# Mutations at the interface between a minibinder and a ParB-like partition protein

The target is a bacterial ParB-like partition protein.

Target sequence: MIRDVTTQAKLELALIENIQRKDLNPMEEAEAYQALIEEFGLTQEAVAERVGRNRVTVANALRLLQLPAEIQKSLRDGRITAGHAKVILSAPGPQEQLALWRKILKEDLTVRAGEVASQQIRHRIKSAKQAPEPILKRFEDALRRQLNTRVKITRRGRGGSITIDFYSQEELENITEKITGE

Starting minibinder sequence: QRSFRLSRRELERIGERLGIDLLALDPEFDDDVEFHLHLTPLRDGRLVVFFWFGNDEAERREFLRRFRRLAQ

The predicted pose of the binder on its target:
């Protein structure tokens, strides 16, 4: 006697029947697949079998959940197509995804034109990573002098990371205290 | 792991302790922008401090998720 499988089976069946309706938008479909995985412990393969889809279709739908919420809403509202969303997913981060999405809407880009724009964004970012920003270098040098260890700063959009080497628990605590004030 | 949502004044105090102007990391900064720091010590002897400037919850969630994944 392990669990109430009748209640779980009823909920699973109801969700599957809802997924098979013809009027689901791509985001509703993706969310339903995710619910089957999270709530009922199904693999992507099991979800595909139960809903009558191939596994690749399920996996691609689930990737839509990785998009920033504004873009997911745009797809839900039909302002962009599933093809556009796939192109946007190819961008390397959320700032680039949002920029590409805005460009697609403003310029009414086709999926093919969106792919070209995405490729150009990727090339610009790859080139920028090879050339350090002068301000980041100044910050790295200042932090290295203040903390007496290696510091690396990586910027991505309006954020980034500061990586600081430590060689003992005492050193980690001292660095953390300088940052937090505690 | 420790996460902080910071006012401008708090960010300035952190900058003073570290000897740098943290506001210069975001050239589009204005007074209405929230600051987020997330400190993650790694087993390989690196402390990773993620930072993000913005009020957009979707961008913040995606930034934190992506950078946590890269730090692993």
């Amino acid at each position: 006697m392990i669990r109430d499988v009748t209640t779980q089976a009823k909920l699973e069946l109801a969700l599957i029947e809802n997924i098979q309706r013809k009027d689901l938008n791509p985001m509703e479909e993706a969310e339903a697949y995710q619910a089957l995985i999270e709530e009922f412990g199904l693999t992507q393969e099991a979800v595909a079998e139960r809903v009558g889809r191939n596994r690749v279709t399920v996996a691609n739908a689930l990737r839509l959940l990785q998009l920033p919420a504004e873009i997911q809403k745009s797809l839900r509202d039909g302002r962009i197509t599933a093809g556009h969303a796939k192109v946007i997913l190819s961008a390397p981060g959320p700032q680039e995804q949002l920029a590409l999405w805005r460009k697609i809407l403003k310029e009414d880009l086709t999926v093919r034109a969106g792919e070209v724009a995405s490729q150009q964004i990727r090339h610009r970012i790859k080139s920028a990573k090879q050339a350090p920003e002068p301000i980041l270098k100044r910050f790295e040098d200042a932090l290295r002098r203040q903390l007496n260890t290696r510091v690396k700063i990586t910027r991505r959009g309006r954020g980034g990371s500061i990586t600081i080497d430590f060689y003992s628990q005492e050193e980690l605590e001292n660095i953390t205290e300088k940052i937090t004030g505690e | 792991q420790r996460s902080f949502r910071l006012s401008r004044r708090e960010l300035e105090r952190i900058g003073e302790r570290l000897g740098i102007d943290l506001l210069a990391l975001d050239p589009e900064f204005d007074d209405d922008v929230e600051f987020h720091l997330h400190l993650t010590p790694l087993r390989d002897g690196r402390l990773v401090v993620f930072f993000w400037f913005g009020n957009d919850e979707a961008e913040r969630r995606e930034f934190l998720r992506r950078f946590r994944r890269l730090a692993q």

All structures here are computer models, and every effect on binding is predicted from them rather than measured.

## The target's C-terminal helix and the paired strands

Binding by the first candidate, R17I+V48N, is predicted to trail that of the starting design. Binder R17, in the first helix, hydrogen-bonds to the backbone of target K178 and I179 and rests against target G181, while its own backbone bonds to target Q146. Isoleucine has no side-chain donor to offer the end of a helix, and it only brushes target Q146 and K178. On the binder's third strand, N48 gains a hydrogen bond to target T163, and elsewhere binder I14 settles against target T180. The losses at position 17 plausibly outweigh these gains, although the mutations are not tested separately. The starting design remains the current lead.

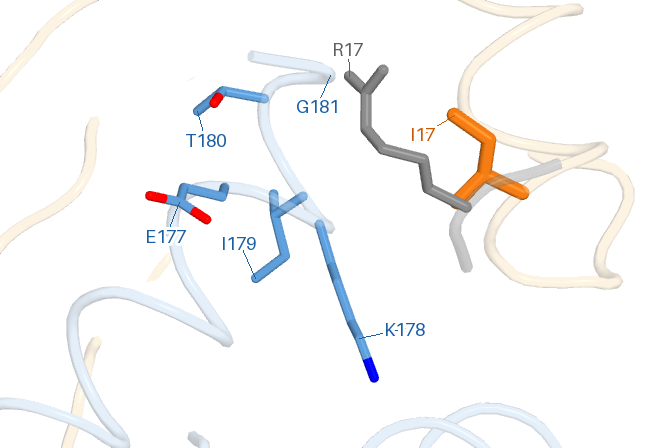
R17I is shown beside target K178, I179 and G181, with the old side chain in gray, the new one in orange and target residues in blue. These views use one predicted model apiece and draw its polar contacts as dashes; the text counts only contacts that most of the models share.

Relative to the current lead, G45V+R46F seems in the models to strongly disfavor complex formation. Both positions lie at the start of the binder's third strand, which pairs with a strand of the target. Binder G45 shares a backbone hydrogen bond with target F166, and binder R46 lies against target T163. The candidate cannot be placed reliably on the target, so its new contacts are unknown. Valine may resist a backbone shape that glycine adopts easily, but the aromatic ring at position 46 could also be responsible. Neither mutation is kept.

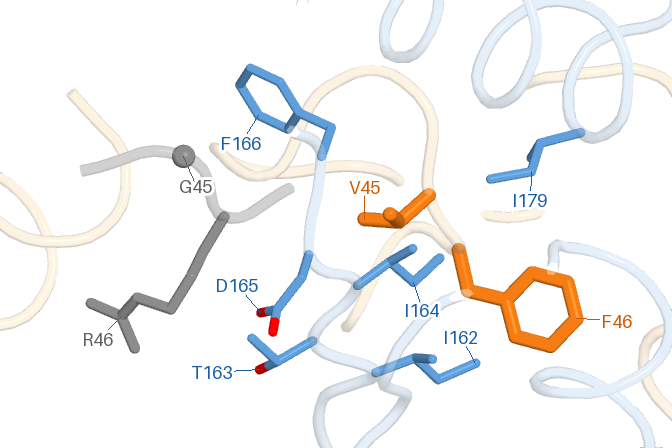
G45V+R46F is laid onto the earlier design's pose, near target T163, I164, D165 and F166.

Here L47I+F67Y is examined, and predicted binding is diminished by it. On the binder's third strand, I47 keeps the leucine's backbone bond to target I164 and its packing against target F166 and L172, and it also reaches target I175. In the binder's second helix, F67 touches target R156 and G160, whereas Y67 retains only G160. The lost contact with R156 is one possible cause, and a subtler misfit of the β-branched isoleucine is another. The current lead is unchanged.

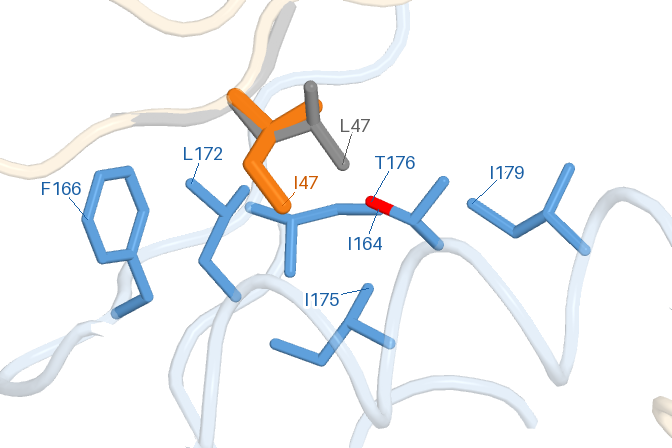
L47I is shown among target I164, F166, L172 and I175.

## The rim of the interface and the loop at target R158

The D21S mutation largely spares predicted affinity for the target. Position 21 lies in the loop after the binder's first helix, where aspartate and serine alike only graze target F139. The negative charge appears dispensable, but serine brings no clear benefit and is not adopted.

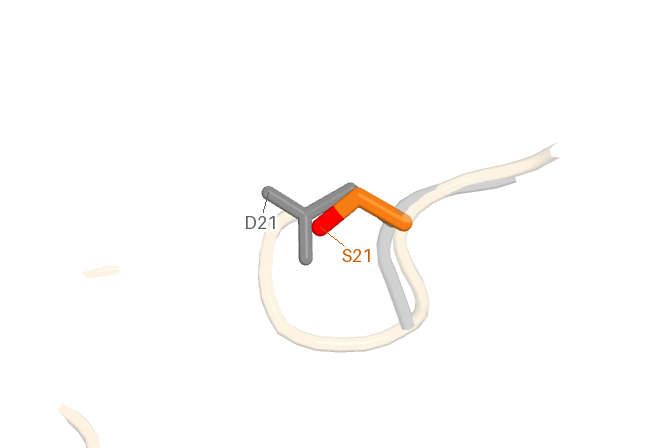
D21S is shown with the old binder laid onto the new pose and no target residue close enough to draw.

If the binder is given A58D, it is expected to bind the target much as before. This position in the binder's second helix makes no lasting contact with the target as either alanine or aspartate, so the added charge presumably has no partner there. A58 stays.

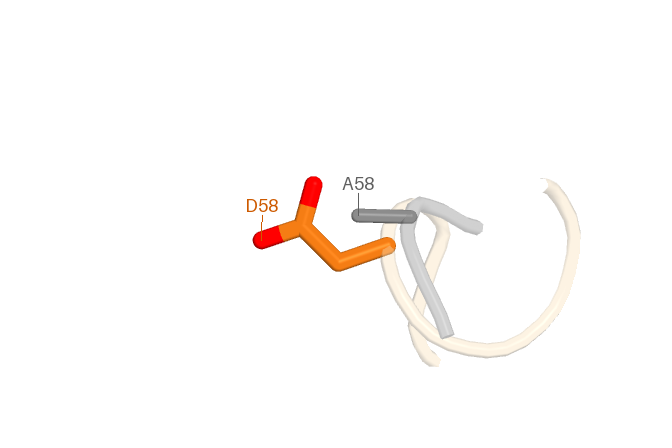
A58D appears with the old binder superimposed on the new pose, too far from the target for any of its residues to be drawn.

D21N yields a better predicted binder. Asparagine keeps roughly the shape of aspartate while replacing its charge with a neutral amide, yet it makes the same glancing contact with target F139. The contacts do not explain the gain, and charge removal alone is an unlikely reason, since serine is also neutral. This candidate becomes the current lead.

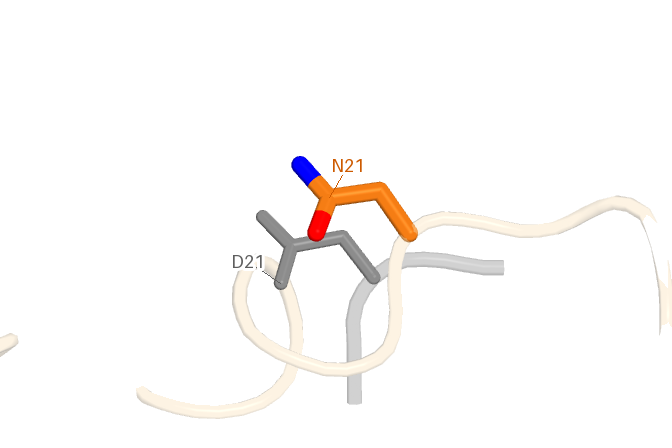
D21N is shown with no target residue near enough to be included.

Binding by the N21F+E28D candidate is computed to fall short of that of the current lead. Despite its size, binder F21 still only skims target F139. Further along the loop, binder E28 has a marginal contact with target R158, which the shorter aspartate does not sustain. Binder A24 gains packing against target F139, and binder F51 against target R155, but these additions apparently do not make up for losing the asparagine, shortening the acid, or both. The pair is discarded.

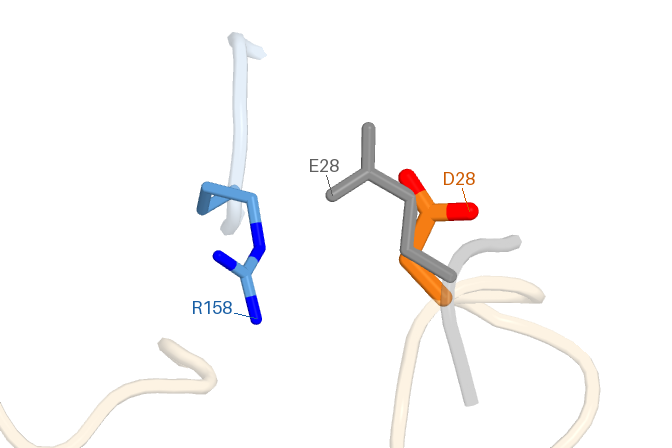
E28D is shown with target R158.

Compared with the current lead, V33E+W52Y is predicted to favor complex formation. Both mutations act on target R158, which the old residues scarcely reach. E33, in a binder loop, forms a salt bridge with it, and Y52, on the third strand, packs against it. Binder F53 also gains packing and a backbone hydrogen bond with R158, and binder F51 comes to rest on target R155. Arginine suits this combination, since its charged tip attracts a carboxylate while its flat face and aliphatic stem can lie against aromatic rings. The share of each mutation is unknown, and both are carried into the new lead.

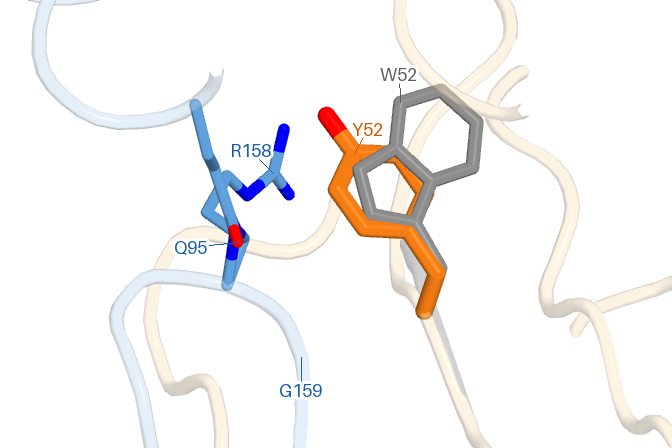
W52Y is shown near target Q95, R158 and G159, with the old binder laid onto the new pose.

## Side chains of the binder's sheet and their neighbors

The next candidate is N21F+P41M, and modelled binding is sharply diminished by it. Binder P41, on the second strand, sits against the hydrophobic target residues F166 and L172, whereas methionine finds no stable contact. Binder F21 now does pack against target F139, but the pose shifts. Binder R17 loses its hydrogen bond to the backbone of target K178 and its contact with target G181, and binder L18 parts from K178. The compact proline may help to seat the binder, although N21F also appears in an earlier unfavorable pair and may share the blame. Neither mutation is retained.

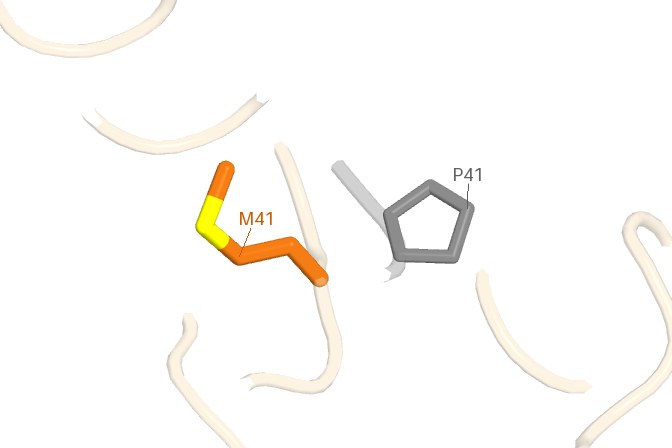
P41M is shown with the old binder laid onto the new pose and no target residue within drawing distance.

The R2K+F51H mutations severely compromise predicted affinity. Binder F51, on the third strand, packs against target R155 and the stretch from G159 to I162, and shares a backbone hydrogen bond with target G160. The smaller, more polar histidine only grazes G160 and S161. Nearby, binder Y52 loses its packing on target R158, and binder F67 on target G160 and S161. On the first strand, K2 fails to keep the salt bridge that binder R2 makes with target E182. The spreading losses suggest that F51 organizes its surroundings, though the lost salt bridge may also count. The current lead stands.

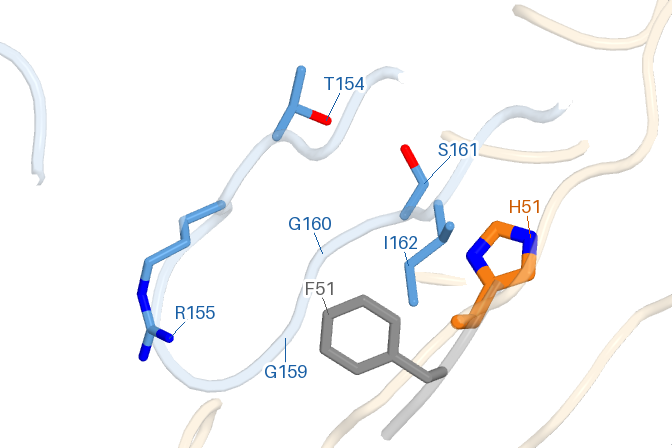
F51H is shown against target R155, G159, G160, S161 and I162.

Given E33A+L39N, the binder is expected to bind the target far worse. Alanine removes the carboxylate with which binder E33 pairs with target R158. Binder L39, on the second strand, touches target T176 and T180 only lightly in the current lead, but a polar asparagine there might disturb hydrophobic packing within the binder itself. No dependable pose emerges, so neither explanation can be checked against new contacts. The candidate is set aside.

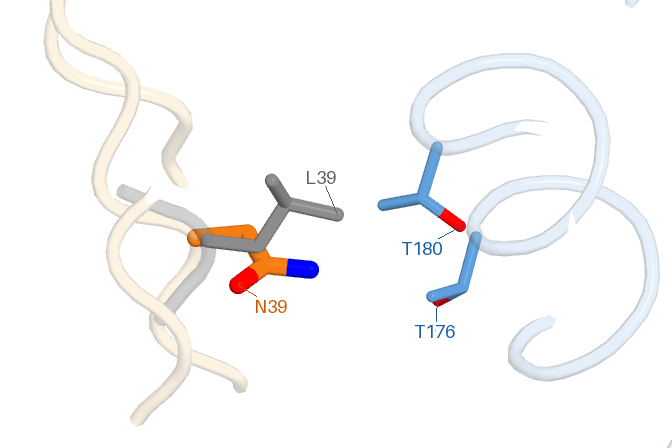
L39N is shown with target T176 and T180.

F53Y+F67E makes for a better binder in the predictions. At the end of the binder's third strand, Y53 preserves the phenylalanine's backbone hydrogen bonds and packing with target R158. In the second helix, binder position 67 trades packing against target R156, G160 and S161 for a salt bridge with R156. That charge pair is the most visible change and suits this arginine-rich part of the target, but a contribution from the tyrosine cannot be excluded. Both mutations join the current lead.

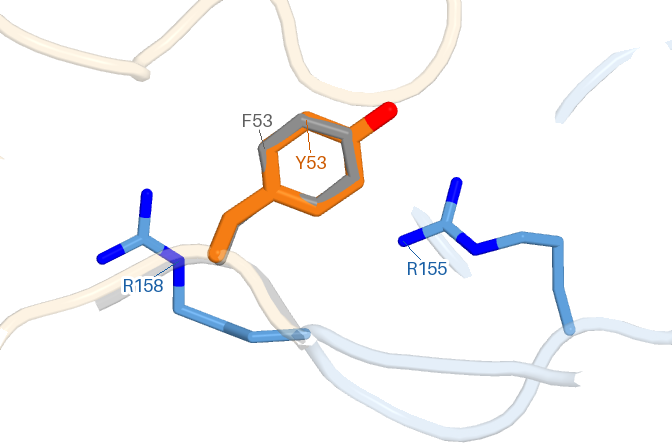
F53Y is shown beside target R155 and R158, with the old binder laid onto the new pose.

## The target's helices and the turn between its strands

Predicted binding by the R17S+E33M candidate lags far behind that of the current lead. Binder S17 makes a backbone hydrogen bond to target Q146, but lacks the arginine's bonds to the backbone of target K178 and I179 and its contact with target G181. Binder M33 lies against target R158 but cannot form the glutamate's salt bridge. New packing between binder A24 and target F139 does not compensate. Each position has now lost its polar contacts in separate unfavorable candidates, which suggests that those contacts matter without isolating either. R17 and E33 are kept.

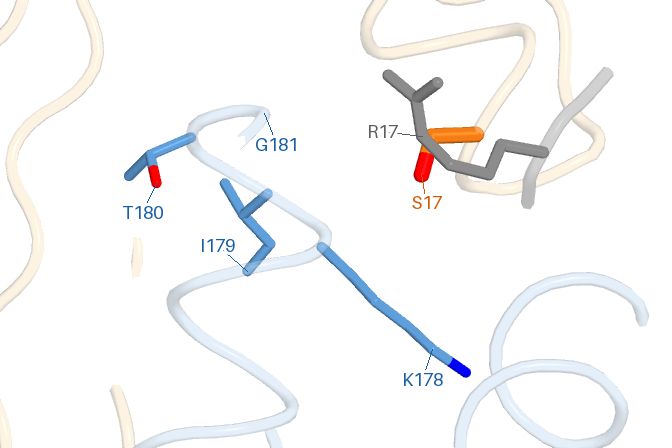
R17S is shown next to target K178, I179, T180 and G181.

Relative to the current lead, I14V seems to leave modelled complex formation essentially unaffected. In the binder's first helix, both isoleucine and valine make only slight contact with target I179, so this small trim probably removes little from the interface. The lead keeps I14.

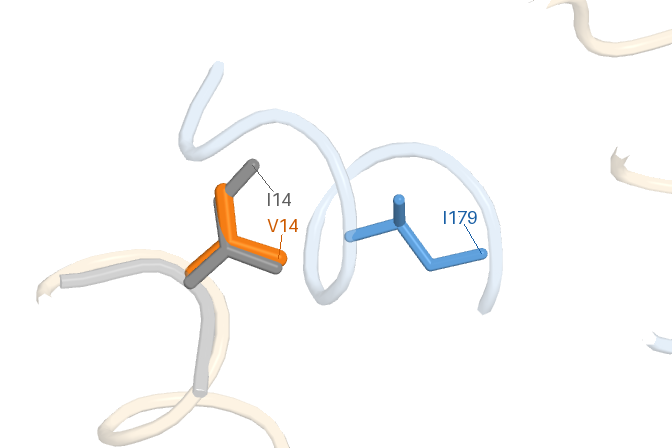
I14V is shown with target I179.

When F51H+E67F is examined, computed binding is greatly diminished. The pair replaces the ring of binder F51, which lies across target R155 and G159 to I162, and removes the salt bridge from binder E67 to target R156. The models give no trustworthy placement for the result. Because earlier leads dock with F67, histidine at position 51 is the likelier cause, in keeping with its previous appearance, although it is never tested alone. The candidate is dropped.

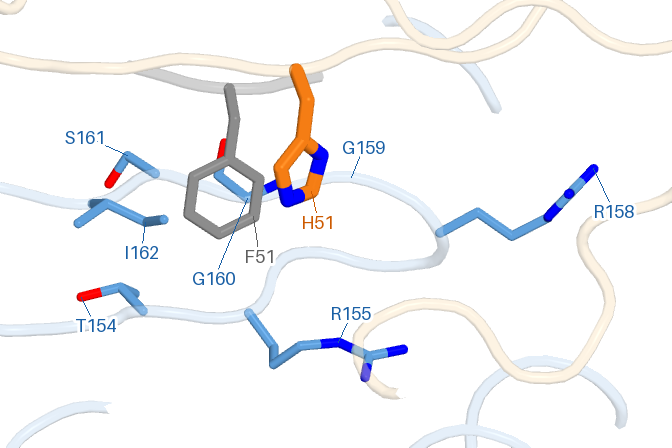
F51H is shown with target R155, R158 and the segment from G159 to I162.

The F4Y+L25A mutations heavily compromise expected affinity. In its loop, binder L25 packs against target I135, F139 and R155, whereas alanine keeps only the backbone hydrogen bond to R155. On the first strand, binder Y4 maintains the contact with target T180 and adds a hydrogen bond to target E182, while binder L47 gains packing against target I164. With the visible losses all at position 25, uncovering the hydrophobic face of the target helix is the most plausible explanation. Neither mutation is carried forward.

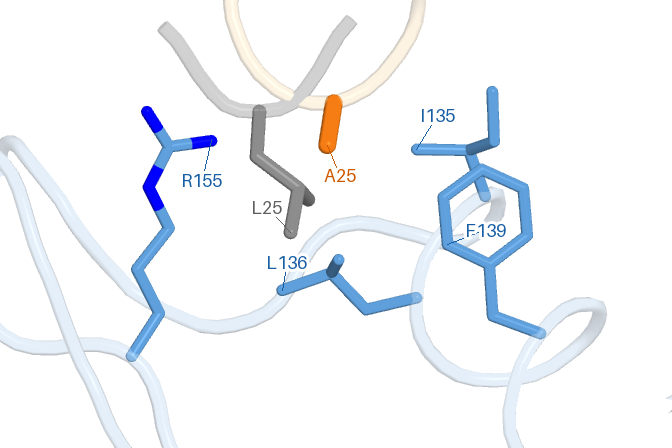
L25A is shown beside target I135, L136, F139 and R155.

## What the target asks of a binder

The best design overall is the lead established by F53Y+F67E. It differs from the start by D21N+V33E+W52Y+F53Y+F67E and is predicted to bind far better, with a confidently modelled interface.

Final sequence: QRSFRLSRRELERIGERLGINLLALDPEFDDDEEFHLHLTPLRDGRLVVFFYYGNDEAERREFLRRERRLAQ

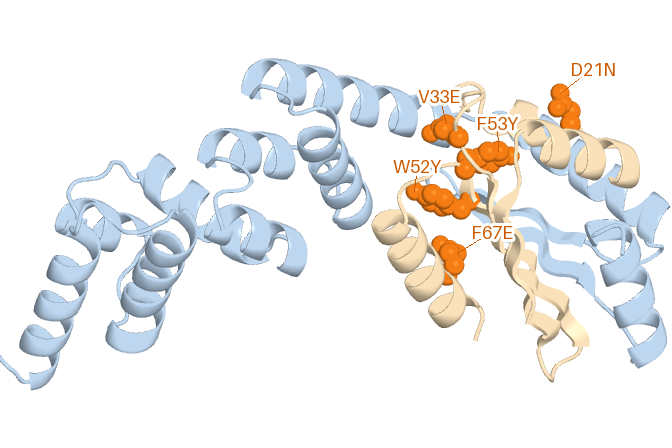
The whole final complex is shown with the target in pale blue, the binder in pale orange and the side chains that differ from the start as orange spheres.

The predictions favor a binder that extends the target's sheet, with the backbones of binder G45, L47, V49, F51 and Y53 pairing with target F166, I164, I162, G160 and R158, respectively. Along that strand, they favor phenylalanine at position 51 over the target's glycine-rich turn and aromatic rings at 52 and 53 against target R158. Acidic side chains complement the arginines here, with binder D26 and E33 meeting target R158 and binder E67 meeting target R156.

On the target's helices, the favored side chains are mostly hydrophobic. Binder L18, I20 and L25 together cover target I135, F139, L143 and I179, while binder P41 and L47 meet target L172 and the nearby F166. At the target's C-terminus, the models favor long basic side chains, with binder R17 reaching the backbone of target K178 and I179 and binder R2 pairing with target E182. Asparagine is preferred at binder position 21 for reasons the contacts do not reveal, and the peripheral I14V and A58D make little difference.

The predictions argue against histidine at binder position 51, shortening L25, replacing R17 or E33, and disturbing L39, P41 or the G45 and R46 pair. These cautions all rest on paired mutations, so they identify risky changes without fixing the cost of each. In several candidates, a new hydrogen bond or packing contact fails to offset the loss of an established one.